A binder for this site on an ATPase from Novosphingobium faces a mixed chemical problem. The target's helices and loops present hydrocarbon side chains, which favor burial, alongside charged groups and exposed backbone, which need polar partners once water is displaced. The binder here was a nanobody, altered in rounds, each made on the best design so far, called the parent. All structures and outcomes came from computation, and none was measured.

Target sequence: MPVIVTHGLKGGAGTTFIAAHIAMALSEAGADVTVLTTTQRDTMPLHFGLQPAMSLPSLFAPAEDAVLAAGIDLRSLTTAPEDNDFVPALRDLGFLETGQDKVMVIDVPASEFAFARRVVPHASANVCVINAAPDTLALMPQVLDEASPENIASTSFVINALDETRRLSRHSSAFIRELVGARLLGRVRLDESVPEAIAMLQPLGKYAPSSAALADVKMIGAALVPALETPGRPWVARGSNPAASSHSSSSPSRAA

Starting nanobody: QVQLQESGGGLVQPGGSLRLSCAASGSIEGAYTIGWYRQAPGKQREQVATILYPRTLIYADSVKGRFTISRDNAKNTVYLQMNSLKPEDTAVYYCNAVEIDGFGEVTLSWGQGTQVTVSS

Numbering runs sequentially along each chain and follows no antibody scheme. In the starting model, the binder's third loop, CDR3, supplied much of the interface. Its F103 and E105 reached the target loop at G12 to G14, while its I100, V106 and L108 covered helical surfaces around target T43 and I198. Binder T33 in CDR1 and L52 and Y53 in CDR2 gathered around target A199 and L201. The binder's framework residues Y37, R45, Q47 and W110 lay against target Q51 to A53.

Round 1 made the CDR3 swap F103->W, which ranked far worse than the starting design. Binder F103 had rested against target A13, N131 and A161, with its backbone hydrogen-bonded to target N160. With tryptophan, the binder could not be placed reliably. The larger double ring may not have fitted between these loops, and phenylalanine stayed.

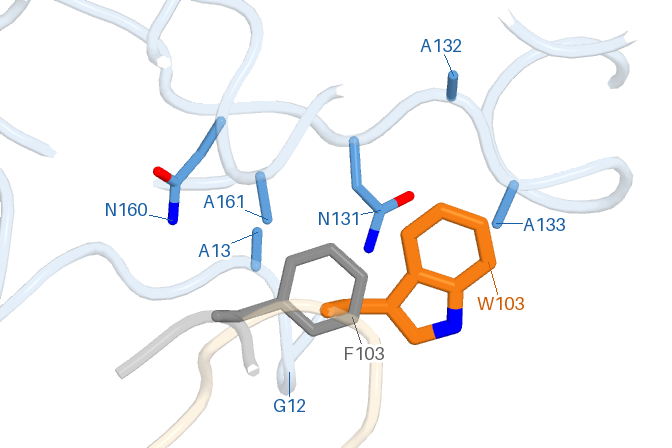
Binder F103->W near target A13, N131, N160 and A161, with the old side chain gray, the new one orange and target residues blue. Throughout, dashed lines are the polar contacts of just the one model drawn; the text goes by what most predictions agree on, which may be fewer bonds.

Round 2 tried G102->R, next door in CDR3, and predicted binding was improved. Glycine had only grazed target A161 and L190, whereas arginine lay against L190. Binder V98 also picked up target L46. Arginine has a hydrocarbon stem beneath its charged tip, and that stem plausibly covered leucine surface that glycine could not reach. This design became the parent.

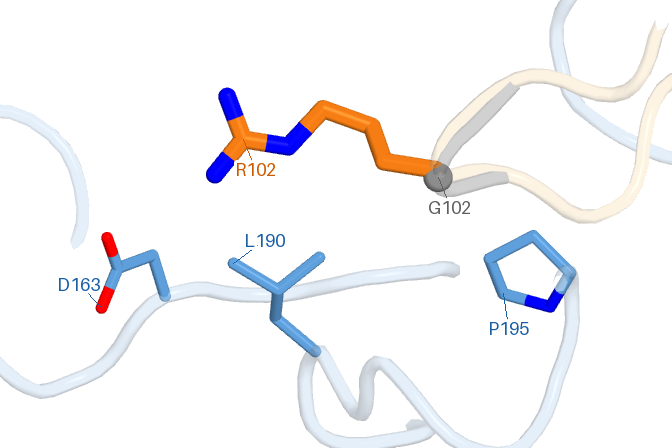
Binder G102->R beside target D163, L190 and P195.

In round 3, N96->W + R102->K, both in CDR3, brought a large predicted loss. Each position kept its partner, target P52 for binder 96 and target L190 for binder 102. Elsewhere, however, binder Q47, V98 and L108 lost their respective contacts with target Q51, P52 and L46. A bulky tryptophan might have wedged that patch apart, although the lysine's share could not be separated out. Neither swap was kept.

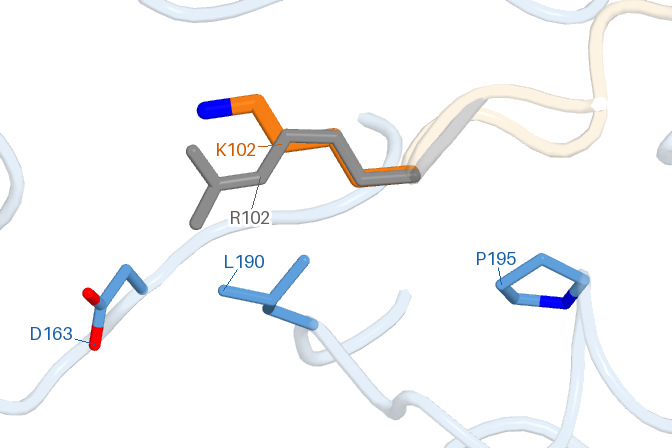
Binder R102->K with target D163, L190 and P195.

Round 4 combined Y53->I + G104->V and scored far below the parent. In CDR3, valine settled against target F17 and V194, which glycine had only brushed. In CDR2, isoleucine gave up the tyrosine's contacts with target E196 and A199. Binder T33 now leaned on target A199 but lost its hydrogen bond there, and binder Y37 lost its bond to target Q51 and its contact with target A53. The added hydrophobic contact apparently did not make up for these losses, and the pair was dropped.

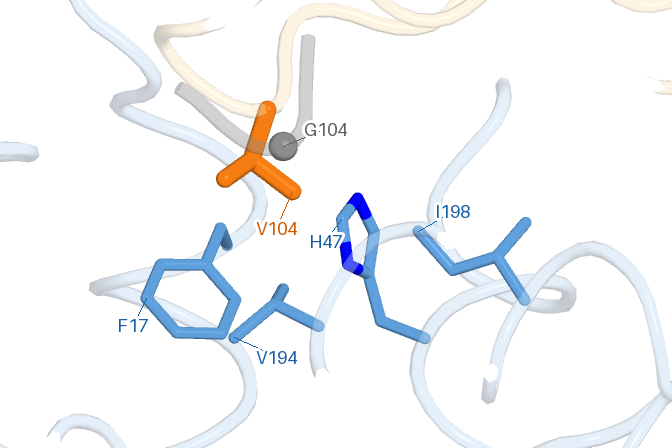
Binder G104->V among target F17, H47, V194 and I198.

With R102->Y + V106->H in round 5, the modelled interaction got much weaker. Binder V106 had sat against target T43 and I198, but histidine merely skimmed target R41 to T43. Binder position 102 left target L190 for target K10. The whole nanobody shifted, so that its Y37 bonded to the backbone of target A199 in place of its T33. Either new ring may have been hard to accommodate in the old arrangement. The parent stood.

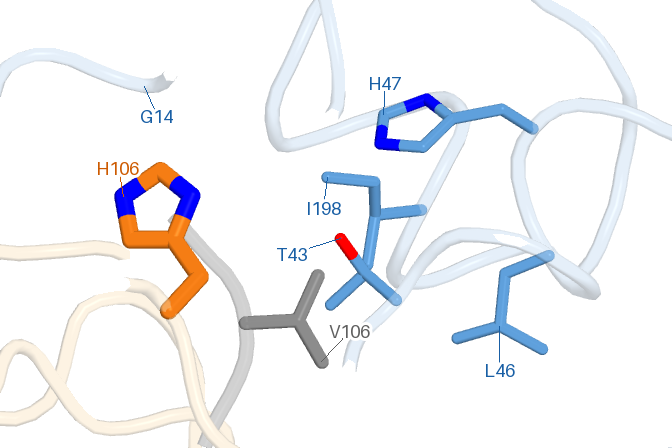
Binder V106->H near target T43, L46, H47 and I198.

Round 6 introduced I100->M + L108->P in CDR3, and predicted binding was sharply reduced. Binder I100 had covered target P195, I198 and A199, and binder L108 had covered target T43 and L46. The variant gave no dependable placement from which to read new contacts. Proline restricts the backbone and removes an amide hydrogen, so it could have distorted the loop, while flexible methionine could have fitted less snugly. Both were discarded.

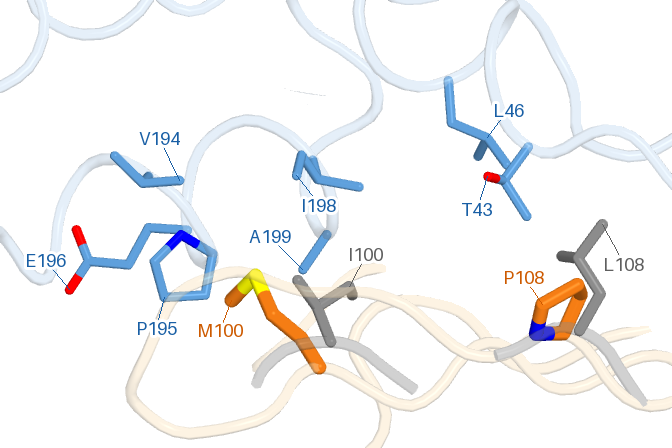
Binder I100->M + L108->P, laid onto the parent's pose, with target T43, L46, P195, I198 and A199.

Round 7, V98->I in CDR3, left predicted binding essentially unchanged. Both side chains touched target L46 and P52, and the variant added contacts from binder V106 to target L46 and from binder L108 to target P52. There seemed to be room for one more carbon but little reward for it, so valine remained.

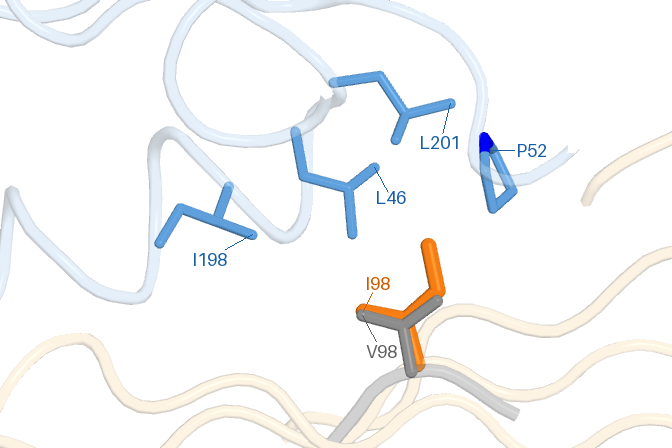
Binder V98->I beside target L46, P52, I198 and L201.

Round 8 paired A31->F + I100->V and ranked better than the parent. Binder A31 in CDR1 had made no lasting contact, but phenylalanine lay along target E192, P195 and E196. An aromatic ring can cover both proline and the hydrocarbon portions of glutamates, which may explain the gain. At binder position 100, the smaller valine kept target P195, I198 and A199, though binder V106 lost touch with I198. Neither swap was tested alone, and both passed into the new parent.

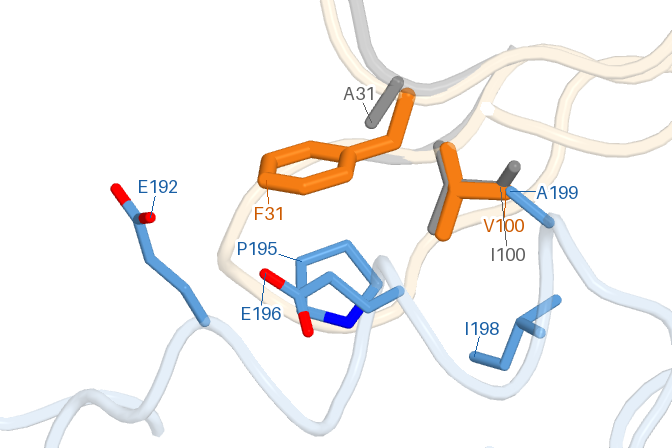
Binder A31->F + I100->V with target E192, P195, E196, I198 and A199.

In round 9, T33->N + E105->N produced a predicted gain. Binder N33 preserved the threonine's hydrogen bond to the backbone of target A199. Binder N105 kept the glutamate's contact with target G12 and its bond to the G14 backbone, and added a bond to the G12 backbone. An amide can both donate and accept hydrogen bonds, whereas a carboxylate only accepts, so asparagine may have suited this glycine-rich loop better. Binder Y53 also formed a backbone-to-backbone bond with target A199, and binder V106 regained target I198. The swaps shared the credit and were carried forward together.

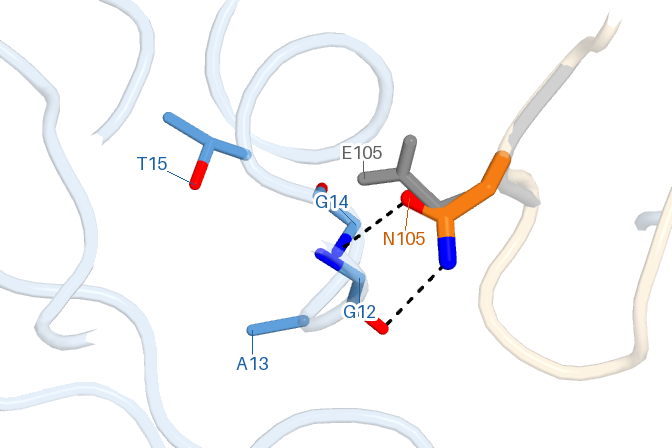
Binder E105->N beside target G12, A13, G14 and T15.

Round 10 tested N33->V + Y53->F, which scored below the parent. Valine touched target A199 and L201, but its side chain could not replace the asparagine's hydrogen bond. Binder F53 only brushed target A199 and M200, where tyrosine had made steady contact and a backbone bond, and binder V100 lost A199 too. The polar links may have helped seat the binder on this helix. Neither swap was adopted.

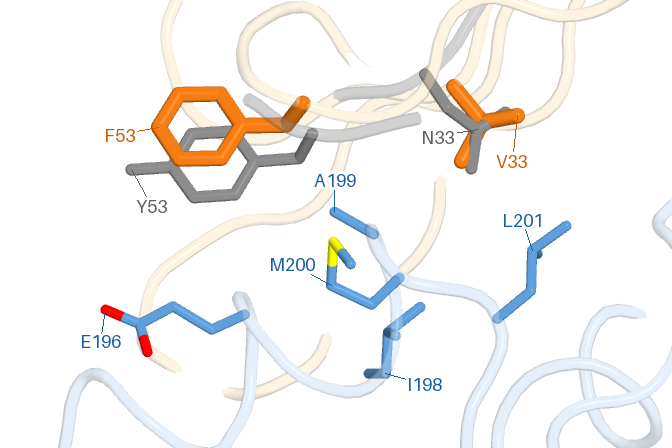
Binder N33->V + Y53->F around target A199, M200 and L201.

Round 11 made Y53->F + F103->Y and ranked about level with the parent, which was retained. Binder Y103 reproduced the phenylalanine's contacts with target A13, N131 and A161 and its backbone bond to target N160. Binder F53, now with N33 present, kept the backbone bond to target A199 and rested on target E196 and A199. A hydroxyl thus seemed to matter little at either position, which pointed to N33->V as the likelier cause of the loss in round 10.

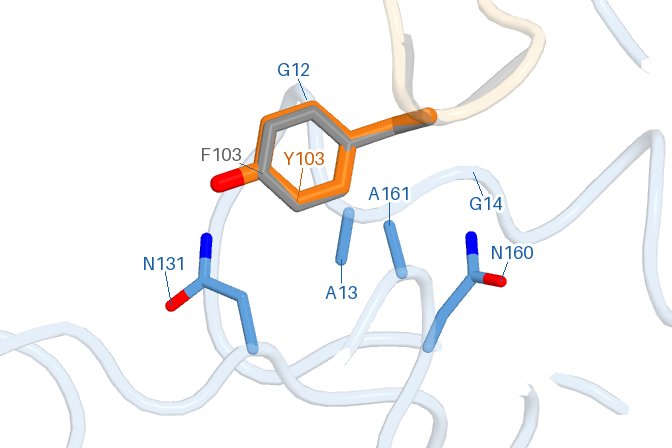
Binder F103->Y among target A13, N131, N160 and A161.

After Y32->S + D101->S in round 12, the modelled interaction was about as strong as before. Old and new side chains alike were peripheral, with binder position 32 just reaching target A199 and position 101 just reaching target P195. Binder V98 gained target L46, while binder N105 lost its bonds to target G12 and G14. That this carried no clear penalty was a caution against crediting round 9 to those bonds alone. The parent was kept.

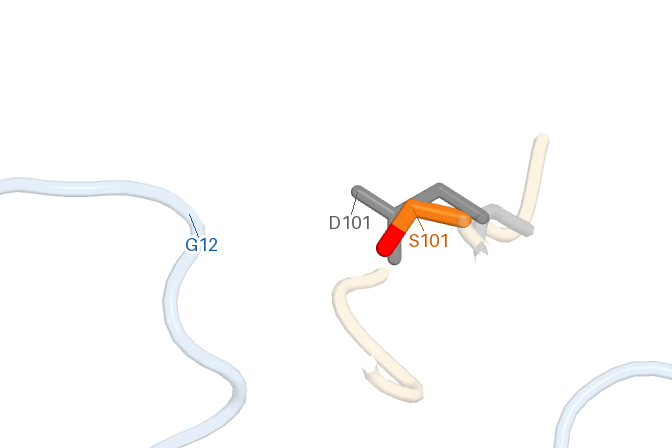
Binder D101->S shown with target G12.

Round 13, V100->K + L108->Y, gave a large predicted loss. Binder V100 had occupied the nonpolar patch of target P195, I198 and A199, and binder L108 had lain on target T43 and L46. No trustworthy arrangement emerged for the variant. Burying a charge at one position or crowding the other with a ring could each have been responsible, and neither swap survived.

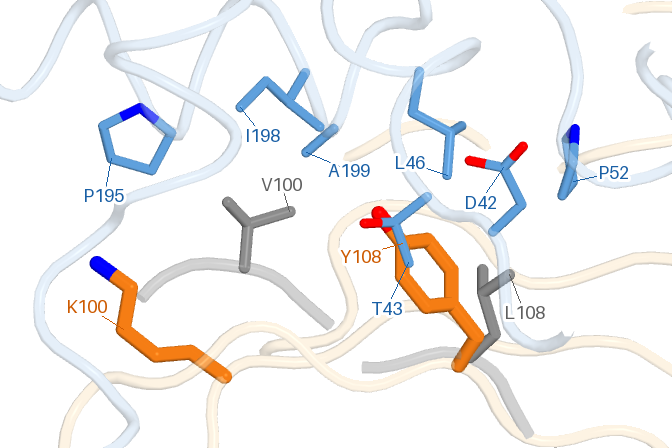
Binder V100->K + L108->Y, laid onto the parent's pose, with target T43, L46, P195, I198 and A199.

Round 14 applied L52->I + D101->E and ranked far worse than the parent. Binder L52 had touched target M200 and L201, but isoleucine reached only M200. Its neighbor Y53 lost both target M200 and the backbone bond to target A199. Binder position 101 still hardly reached target P195. Branching closer to the backbone may have unsettled CDR2, although an effect of the glutamate could not be excluded. The pair was set aside.

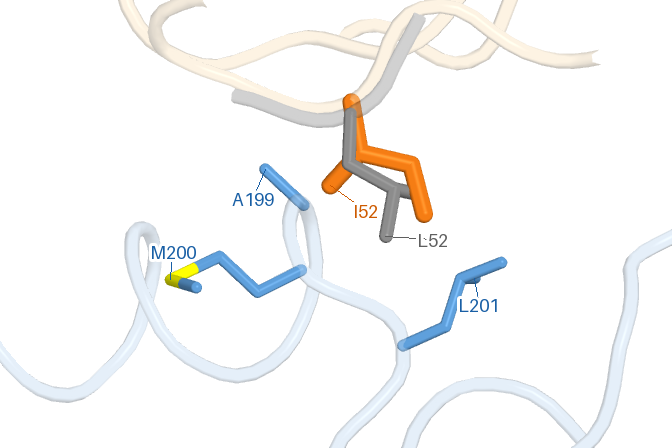
Binder L52->I beside target A199, M200 and L201.

The best design was the one from round 9, carrying A31->F + T33->N + I100->V + G102->R + E105->N. Its interface was predicted with confidence, and it ranked far better than the start.

Final nanobody: QVQLQESGGGLVQPGGSLRLSCAASGSIEGFYNIGWYRQAPGKQREQVATILYPRTLIYADSVKGRFTISRDNAKNTVYLQMNSLKPEDTAVYYCNAVEVDRFGNVTLSWGQGTQVTVSS

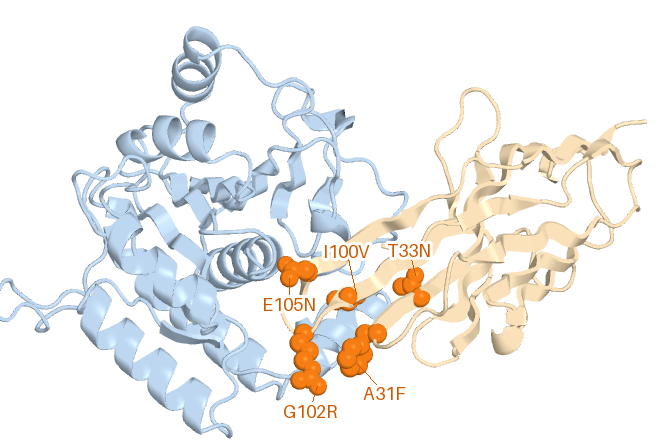
The whole final complex, with the target pale blue, the binder pale orange and side chains that differ from the start as orange spheres.

Along target E192 to L201, the predictions favored a binder with an aromatic ring at 31, a hydrogen-bonding side chain at 33, leucine at 52, tyrosine or phenylalanine at 53, and a compact hydrophobic residue at 100. Toward the target's loops, they favored arginine at binder position 102, a single aromatic ring at 103 and asparagine at 105. Modest aliphatic side chains at binder 98, 106 and 108, helped by the framework, covered target T43, L46, P52 and A53, while binder 32 and 101 tolerated serine.

The predictions disfavored tryptophan at binder position 103. With less certainty, because the swaps came in pairs, they also argued against bulky rings at 96, 102, 106 or 108, proline at 108, lysine or methionine at 100, and isoleucine at 52 or 53. Added hydrophobic contact was not favored when it came at the cost of hydrogen bonds to the backbone of target A199.